Tuning a minibinder against a DUF305 protein

The surface this binder covers is a mostly helical patch of a DUF305 domain-containing protein from an Actinomycetota bacterium. Valine, alanine and leucine form a nonpolar strip, bordered by acidic side chains. The 65-residue binder lays two helices against it. Every structure and binding effect here is computed, not measured.

Target: MRGSDLGPGPSLVFIGSRVGRKTISTQTRSMNGADVMFAQMMIPHHEQAVEMSTLAETRATDVEIVALAELIKGEQQPEIDSMTAWLQAWGSSVMDHDEAMAMGHGMQGMLSDAQIAELKAASGPQFDRLYATYMIAHHEGAIEMAKQVVESTNADVAALAKSIIAGQTGEIEQLKAFLEQ

Starting binder: VLTRRQFEELIAFFKAALEPLFAALGGPAAPAFPPERRRFSGAPTRIELFREFREIVRAVKRRNR

Structure prediction before any mutation:
């Protein structure tokens, strides 16, 4: 157990026979089902944004799109890392894209396989516009997912949700401004 | 919010991205970058820096017309 901190969070942790210690560690820090679902669904959602932004490295030609894709990738990878660490600390599994799609919940704005194939086949100005169009919808989905946990009693989850809403709203503004030129 | 190192890395990235545009303009016509620290009420976010970068790119493109 780290210093004064309690061990891993959720109810799957067996705390010996001592009363109270179990109650404090699992209920006070509780991730609820919504927090777990949020992290499990947002990780593959973010991973697709990172994939799209990686495609931009060799395909985008507008300097604004190149820079914005780099910013999105650079912001979202650390968020993936945080949510992965939470799931591990909670004793919950990390879901990959296929597992999350099978659950069928809360992955709004994800690109289909056909849309990903379209991005992979595009380059230059065509890529720039497809990337912006698809990333706007993708971000709108992430914002809706984050709204589900913005009032979470888990302070780390609530803070990330607020950060996603604020940051991705600003990125949507920039992507729309690109499209409106 | 950016750390000092992250800020310096993004500044370097944006300067490199602007260099070809400045070369195409030639001479002293290129706008200054990075933005002055007074433009931010604290440590800037990535998107706040992008907004400044985008304004410079657009100013360069307008001059090139």
């Amino acid at each position: 157990m780290r210093g004064s901190d309690l061990g891993p969070g959720p109810s799957l942790v067996f705390i010996g026979s001592r009363v109270g210690r179990k109650t404090i560690s699992t209920q006070t820090r509780s991730m609820n089902g919504a927090d777990v679902m949020f992290a499990q669904m947002m990780i593959p959602h973010h991973e697709q944004a990172v994939e799209m932004s990686t495609l931009a490295e060799t395909r985008a030609t507008d300097v604004e799109i190149v820079a914005l894709a780099e910013l999105i990738k650079g912001e979202q990878q650390p968020e993936i890392d945080s949510m992965t660490a939470w799931l591990q600390a909670w004793g919950s599994s990390v879901m990959d894209h296929d597992e999350a799609m099978a659950m069928g919940h809360g992955m709004q704005g994800m690109l289909s396989d056909a849309q990903i194939a379209e991005l992979k086949a595009a380059s230059g100005p065509q890529f720039d516009r497809l990337y912006a169009t698809y990333m706007i919808a993708h971000h709108e989905g992430a914002i809706e997912m984050a709204k589900q946990v913005v009032e979470s009693t888990n302070a780390d989850v609530a803070a990330l949700a607020k950060s996603i809403i604020a940051g991705q709203t600003g990125e949507i503004e920039q992507l729309k401004a690109f499209l409106e030129q | 919010v950016l750390t000092r190192r992250q800020f310096e890395e993004l500044i370097a990235f944006f300067k490199a991205a602007l260099e070809p545009l400045f070369a195409a303009l030639g001479g002293p016509a290129a706008p200054a970058f990075p933005p002055e620290r007074r433009r931010f009420s604290g440590a800037p976010t990535r998107i706040e820096l992008f907004r400044e970068f985008r304004e410079i790119v657009r100013a360069v493109k307008r001059r090139n017309r």

The target's strip includes Val63, Ala67 and Leu71, with Asp62, Glu64, Glu70 and Glu75 along its edges and Gln174 on a neighbouring helix. Each mutant is built on and compared with the working design, the best so far. Substituted residues belong to the binder, and the residues they touch belong to the target.

The first mutant changes Phe7 to Lys and Ile11 to Leu in the first helix, and Gly27 to Arg and Pro34 to Ser in a loop. None of the old residues touches the target steadily. The modelled interface improves, and this becomes the working design. The binder shifts, with Lys7 meeting Val63 and Leu11 meeting Val63 and Val66, while the substituted loop residues stay clear. Binder Leu2, Lys15 and Phe22 gain contacts as Leu10 and Phe13 lose theirs. Better coverage of the target's valines may explain the gain, though no substitution is isolated.

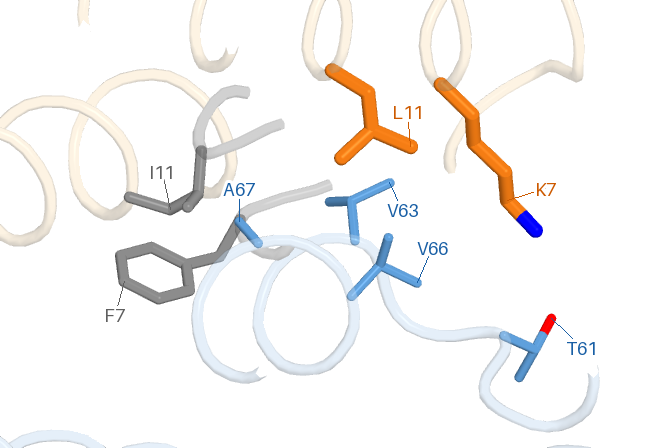
Ile11 to Leu and Phe7 to Lys near target Thr61, Val63, Val66 and Ala67, with the old binder laid onto the new pose (old side chains gray, new ones orange, target residues blue). In every panel, a dashed line is a polar contact in that particular model; a bond that most other predictions lack is treated as absent in the text.

Next come Leu11 to Gln, Leu25 to Arg and Arg46 to Lys. Leu11 covers the two valines, Leu25 rests on Pro78, and Arg46 touches Leu71 and forms a salt bridge with Glu75. Predicted affinity decreases sharply, and no reliable binding position emerges. Replacing both leucines with polar residues probably weakens nonpolar packing.

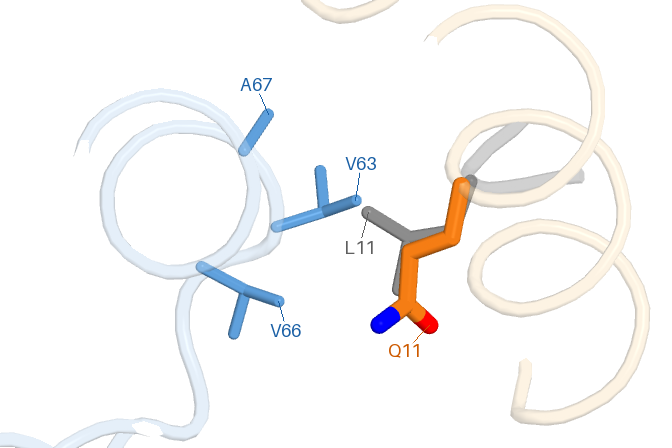
Leu11 to Gln beside target Val63, Val66 and Ala67.

Another mutant combines Lys15 to Arg, Arg39 to Glu and Lys61 to Arg. Lys15 lies against Glu70, Arg39 has no lasting contact, and Lys61 pairs with Asp62. It outperforms the working design in silico and replaces it, so all three substitutions carry forward. Arg15 forms a salt bridge with Glu70, while Arg61 bridges Asp62 and Glu64 and hydrogen-bonds to Gln181. Glu39 stays clear. Binder Leu11 also gains Ala67, and Phe14 gains Leu71. Arginine's broad guanidinium group can engage several oxygens at once, which plausibly suits this acidic border.

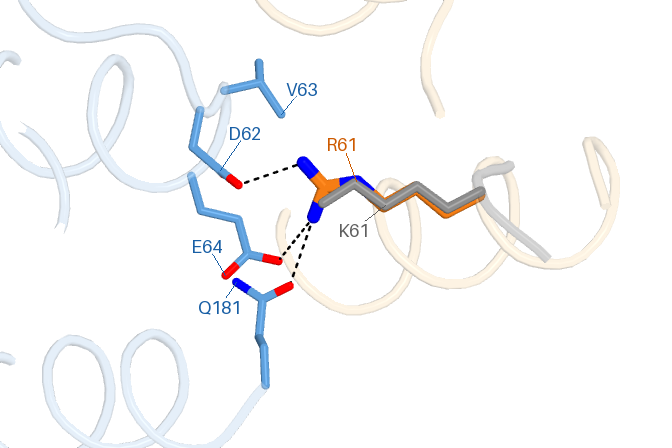
Lys61 to Arg beside target Asp62, Val63, Glu64 and Gln181.

Leu18 to Pro, Phe22 to Leu, Leu25 to Lys and Phe50 to Leu are tested together. Leu18 touches Leu71, Phe22 spans Leu71, Gly74 and Glu75, Leu25 meets Pro78, and Phe50 sits among Glu64, Ala67, Leu68 and Gln174. The mutant ranks far lower, with no dependable placement. Proline may disrupt the first helix, and leucines fill less space than the rings they replace.

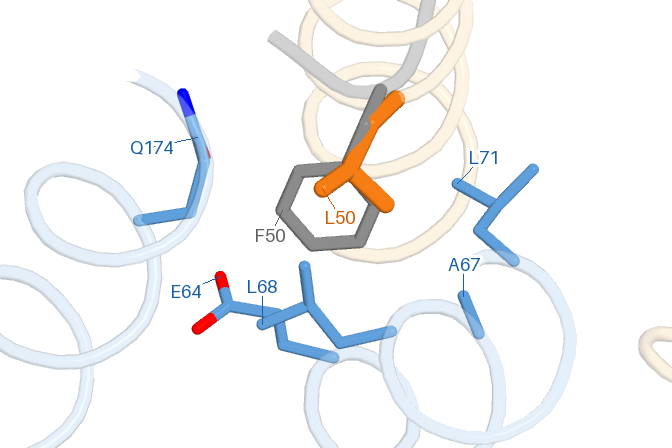
Phe50 to Leu among target Glu64, Ala67, Leu68, Leu71 and Gln174.

The following mutant carries Phe14 to Val, Arg46 to Leu and Arg54 to Asn. Phe14 covers Ala67 and Leu71, Arg46 pairs with Glu75, and Arg54 touches Glu64 and Ala177 while hydrogen-bonding to Gln174. The modelled interface deteriorates badly, leaving the binder's position uncertain. All three replacements are shorter and two remove a positive charge, so both packing and charge pairing may suffer.

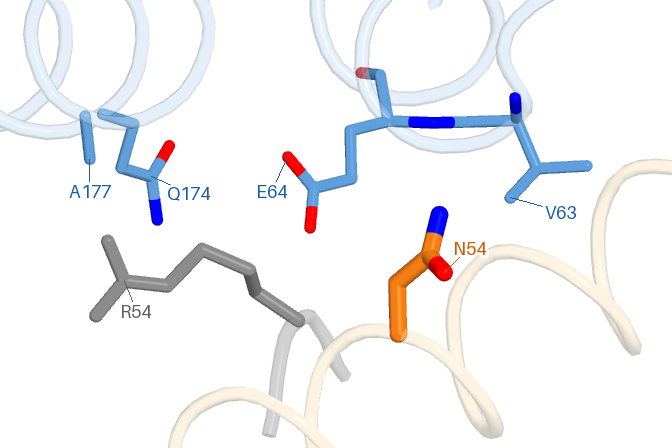
Arg54 to Asn near target Val63, Glu64, Gln174 and Ala177.

Leu2 to Gln, Arg46 to Lys, Ile47 to Leu and Phe50 to Thr follow. Leu2 touches Val63, Arg46 bridges to Glu75, Ile47 lies on Gly170, Glu171 and Gln174, and Phe50 reaches both target helices. This combination greatly underperforms in silico and yields no trustworthy complex. Losing the central ring is a likely cause, though the milder substitutions may contribute.

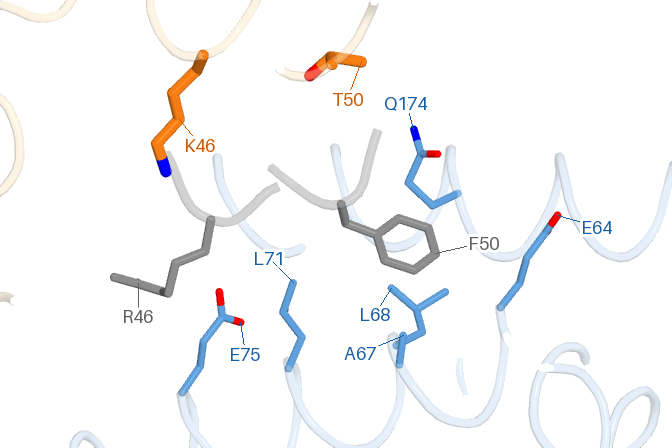
Arg46 to Lys and Phe50 to Thr, overlaid on the working design's pose near target Glu64, Ala67, Leu68, Leu71, Glu75 and Gln174.

The next substitutions are Thr45 to Ala, Ile47 to Arg and Arg51 to Glu. Thr45 has no steady partner, Ile47 sits against Gly170, Glu171 and Gln174, and Arg51 only grazes Gln174. Predicted affinity decreases steeply, and the binder finds no clear position. Arginine may fit poorly where compact isoleucine sat, and Glu51 adds negative charge near an acidic surface.

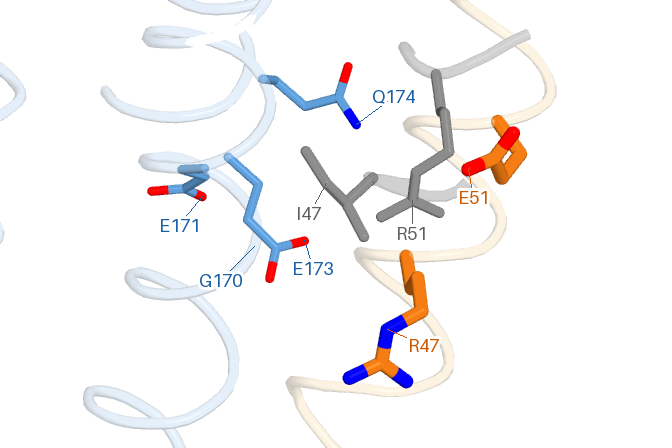
Ile47 to Arg and Arg51 to Glu near target Gly170, Glu171, Glu173 and Gln174.

Leu2 to Gln returns with Phe14 to Met, Phe22 to His and Arg51 to Val. The old residues touch, respectively, Val63, the Ala67 and Leu71 pair, the stretch around Gly74, and, faintly, Gln174. The mutant ranks much lower and binds in a shifted position in the model. Met14 touches Ala67, Glu70 and Leu71, and His22 hydrogen-bonds to the Gly74 backbone but lacks the old contacts with Leu71 and Glu75. Gln2 and Val51 have no steady partners. Binder Leu11 trades Val63 and Ala67 for Glu70, and Ile47 leaves Gly170. New contacts, including a hydrogen bond from Lys7 to the target's Ala60 backbone, apparently cannot offset the lost packing.

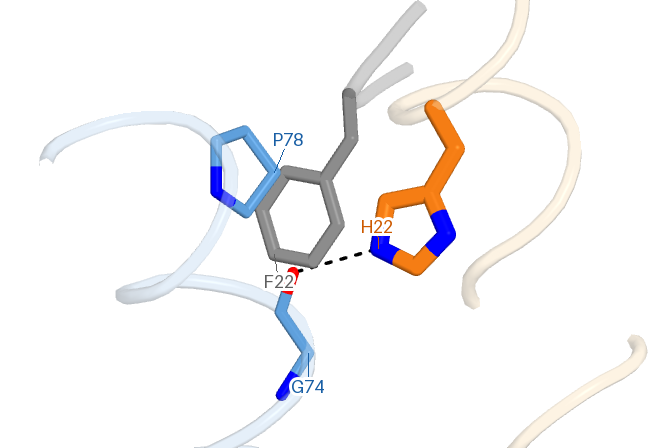
Phe22 to His near target Gly74 and Pro78, with the old binder laid onto the new pose.

A further mutant has Leu2 to Pro, Arg15 to Lys and Phe22 to Ile, at residues touching Val63, Glu70 and the Gly74 region respectively. The modelled interface deteriorates severely, with no settled placement. An earlier working design tolerated Lys15, so the other two are likelier causes. Branched isoleucine may not reproduce a flat ring's fit over glycine.

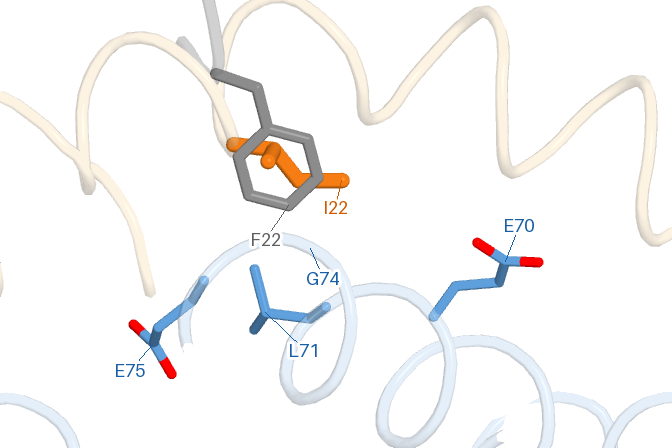
Phe22 to Ile near target Glu70, Leu71, Gly74 and Glu75.

Phe14 to Trp, Phe50 to His, Arg54 to Asn and Arg58 to Met come next. The rings flank Ala67, Arg54 bonds to Gln174, and Arg58 pairs with Glu64, bonds to the Ala177 backbone and touches Gln181. The result ranks far below the working design and cannot be placed reliably. Aromatic character alone may be insufficient, but the loss of both arginines clouds that reading.

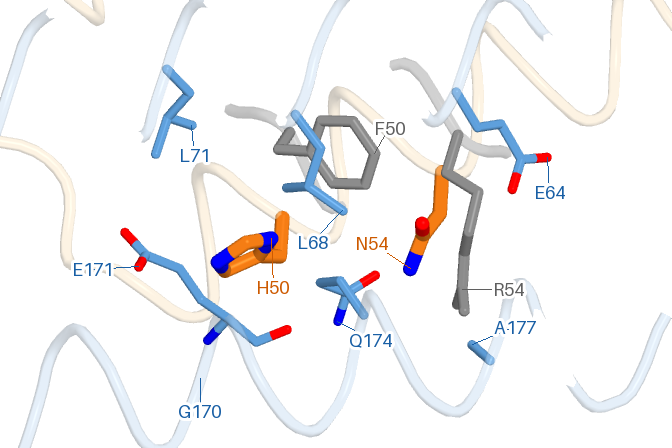
Phe50 to His and Arg54 to Asn, overlaid on the working design's pose near target Glu64, Leu68, Leu71 and Gln174.

Another set is Leu2 to Glu, Leu11 to Ser, Phe22 to Thr and Phe53 to Gly. Leu2, Leu11 and Phe53 surround Val63, while Phe22 covers Gly74. Predicted affinity decreases greatly, and no convincing complex forms. This probably strips nonpolar cover from both ends of the site, and glycine may loosen the second helix.

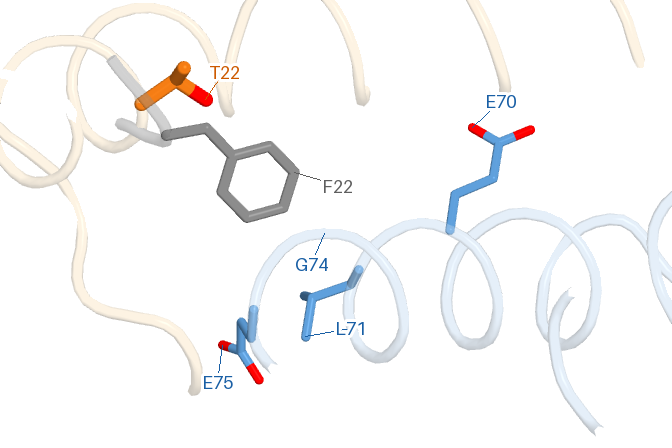
Phe22 to Thr, overlaid on the working design's pose near target Glu70, Leu71, Gly74 and Glu75.

Leu11 to Glu, Phe22 to Trp, Arg46 to Met and Ile47 to Val alter the residues facing the valines, Gly74, Glu75 and Gly170 respectively. The mutant underperforms heavily in silico, its position unresolved. Putting a charge on the nonpolar strip while removing a salt bridge is a plausible explanation.

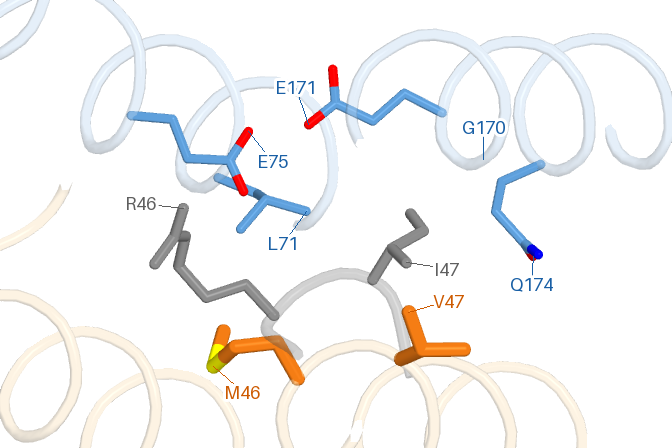
Ile47 to Val and Arg46 to Met near target Leu71, Glu75, Gly170, Glu171 and Gln174.

Val1 to Met, Phe13 to Glu and Glu19 to Ala accompany a repeat of Ile47 to Arg. Only Ile47 touches the target steadily, around Gly170. The design ranks far lower and lacks a credible binding position. Both Arg47 mutants fare poorly, which suggests a preference for compact nonpolar packing there, although Glu13 could disturb the binder's fold.

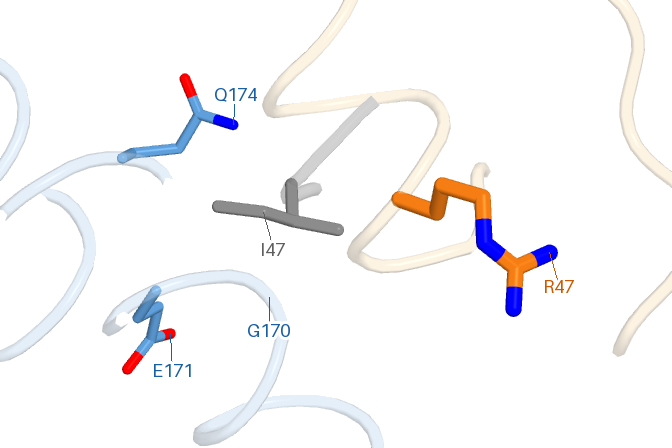
Ile47 to Arg, overlaid on the working design's pose near target Gly170, Glu171 and Gln174.

The next mutant joins Phe14 to Ile, Phe53 to Trp, Arg54 to Glu and Arg58 to Tyr. Phe14 covers Ala67 and Leu71, Phe53 covers Val63 and Ala67, and both arginines meet Glu64. The modelled interface deteriorates drastically, with no reliable arrangement. Glu54 may repel the target's Glu64 just as Tyr58 gives up the salt bridge to it.

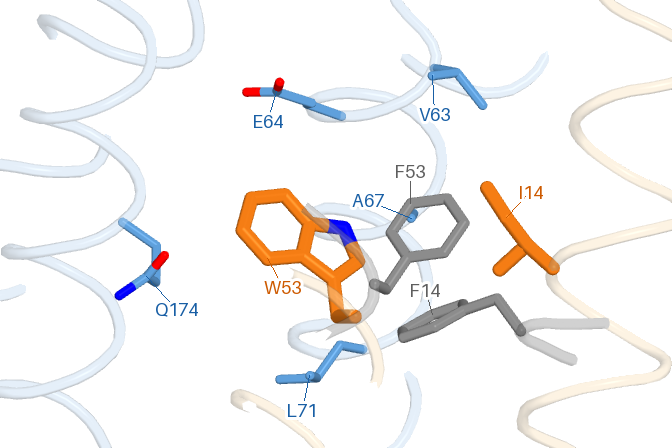
Phe53 to Trp and Phe14 to Ile, overlaid on the working design's pose near target Val63, Glu64, Ala67, Leu71 and Gln174.

Arg15 to Asp, Phe22 to Tyr and Arg61 to Leu change the partners of Glu70, of the Gly74 region, and of Asp62, Glu64 and Gln181. Predicted affinity decreases by a wide margin, and the placement becomes uncertain. Lost salt bridges and an aspartate facing Glu70 could account for this, whatever tyrosine's hydroxyl does.

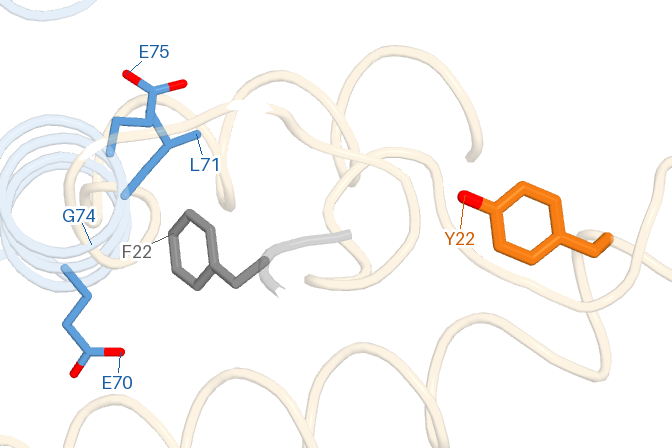
Phe22 to Tyr, overlaid on the working design's pose near target Glu70, Leu71, Gly74 and Glu75.

Leu11 to Gln is tried again, with Phe53 to Glu and Arg58 to Ser. Leu11 and Phe53 share Val63 and Ala67, and Arg58 pairs with Glu64. The mutant ranks much lower, without a dependable complex. Polar groups probably suit the nonpolar strip poorly, and serine cannot supply the salt bridge.

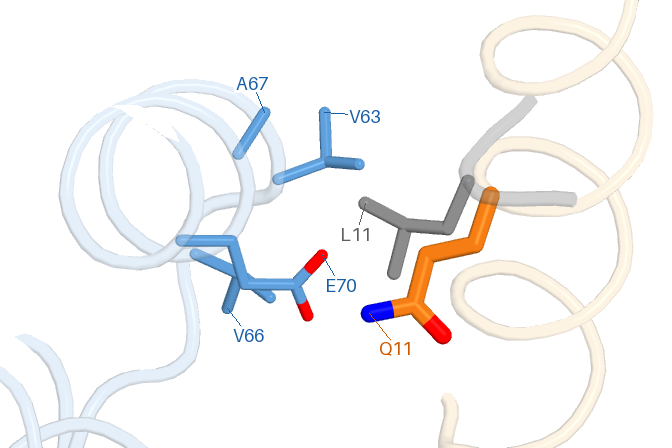
Leu11 to Gln, overlaid on the working design's pose near target Val63, Val66, Ala67 and Glu70.

The best design overall is the third mutant, which carries Lys7, Leu11, Arg15, Arg27, Ser34, Glu39 and Arg61. It ranks far above the start and has a confidently predicted interface, in which Lys7 hydrogen-bonds to the target's Thr61 backbone.

Final binder: VLTRRQKEELLAFFRAALEPLFAALGRPAAPAFSPERREFSGAPTRIELFREFREIVRAVRRRNR

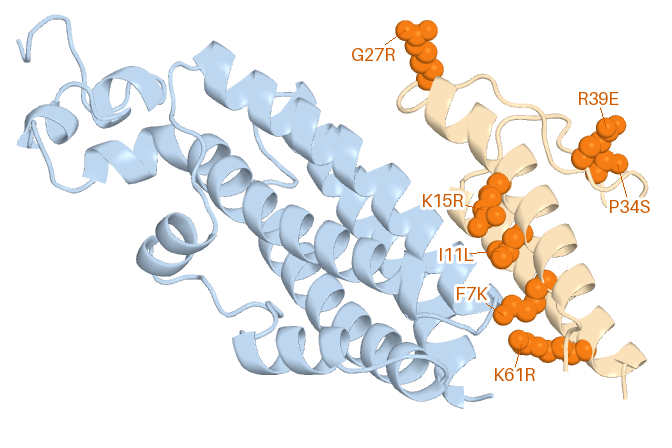
The final complex, with the target pale blue, the binder pale orange and side chains that differ from the start as orange spheres.

The predictions favor a nonpolar centre with a positively charged rim, although grouped substitutions leave each position's share uncertain. On the binder, leucines at 2, 11, 18 and 25 and phenylalanines at 14, 22, 50 and 53 cover the target from Val63 to Pro78, while Ile47 fits against Gly170. Arginines at 15, 46, 58 and 61 pair with the target's acids, and Arg54 bonds to Gln174. The predictions argue against polar residues on the strip, smaller or larger replacements for those phenylalanines, and neutral or acidic residues in place of the rim arginines.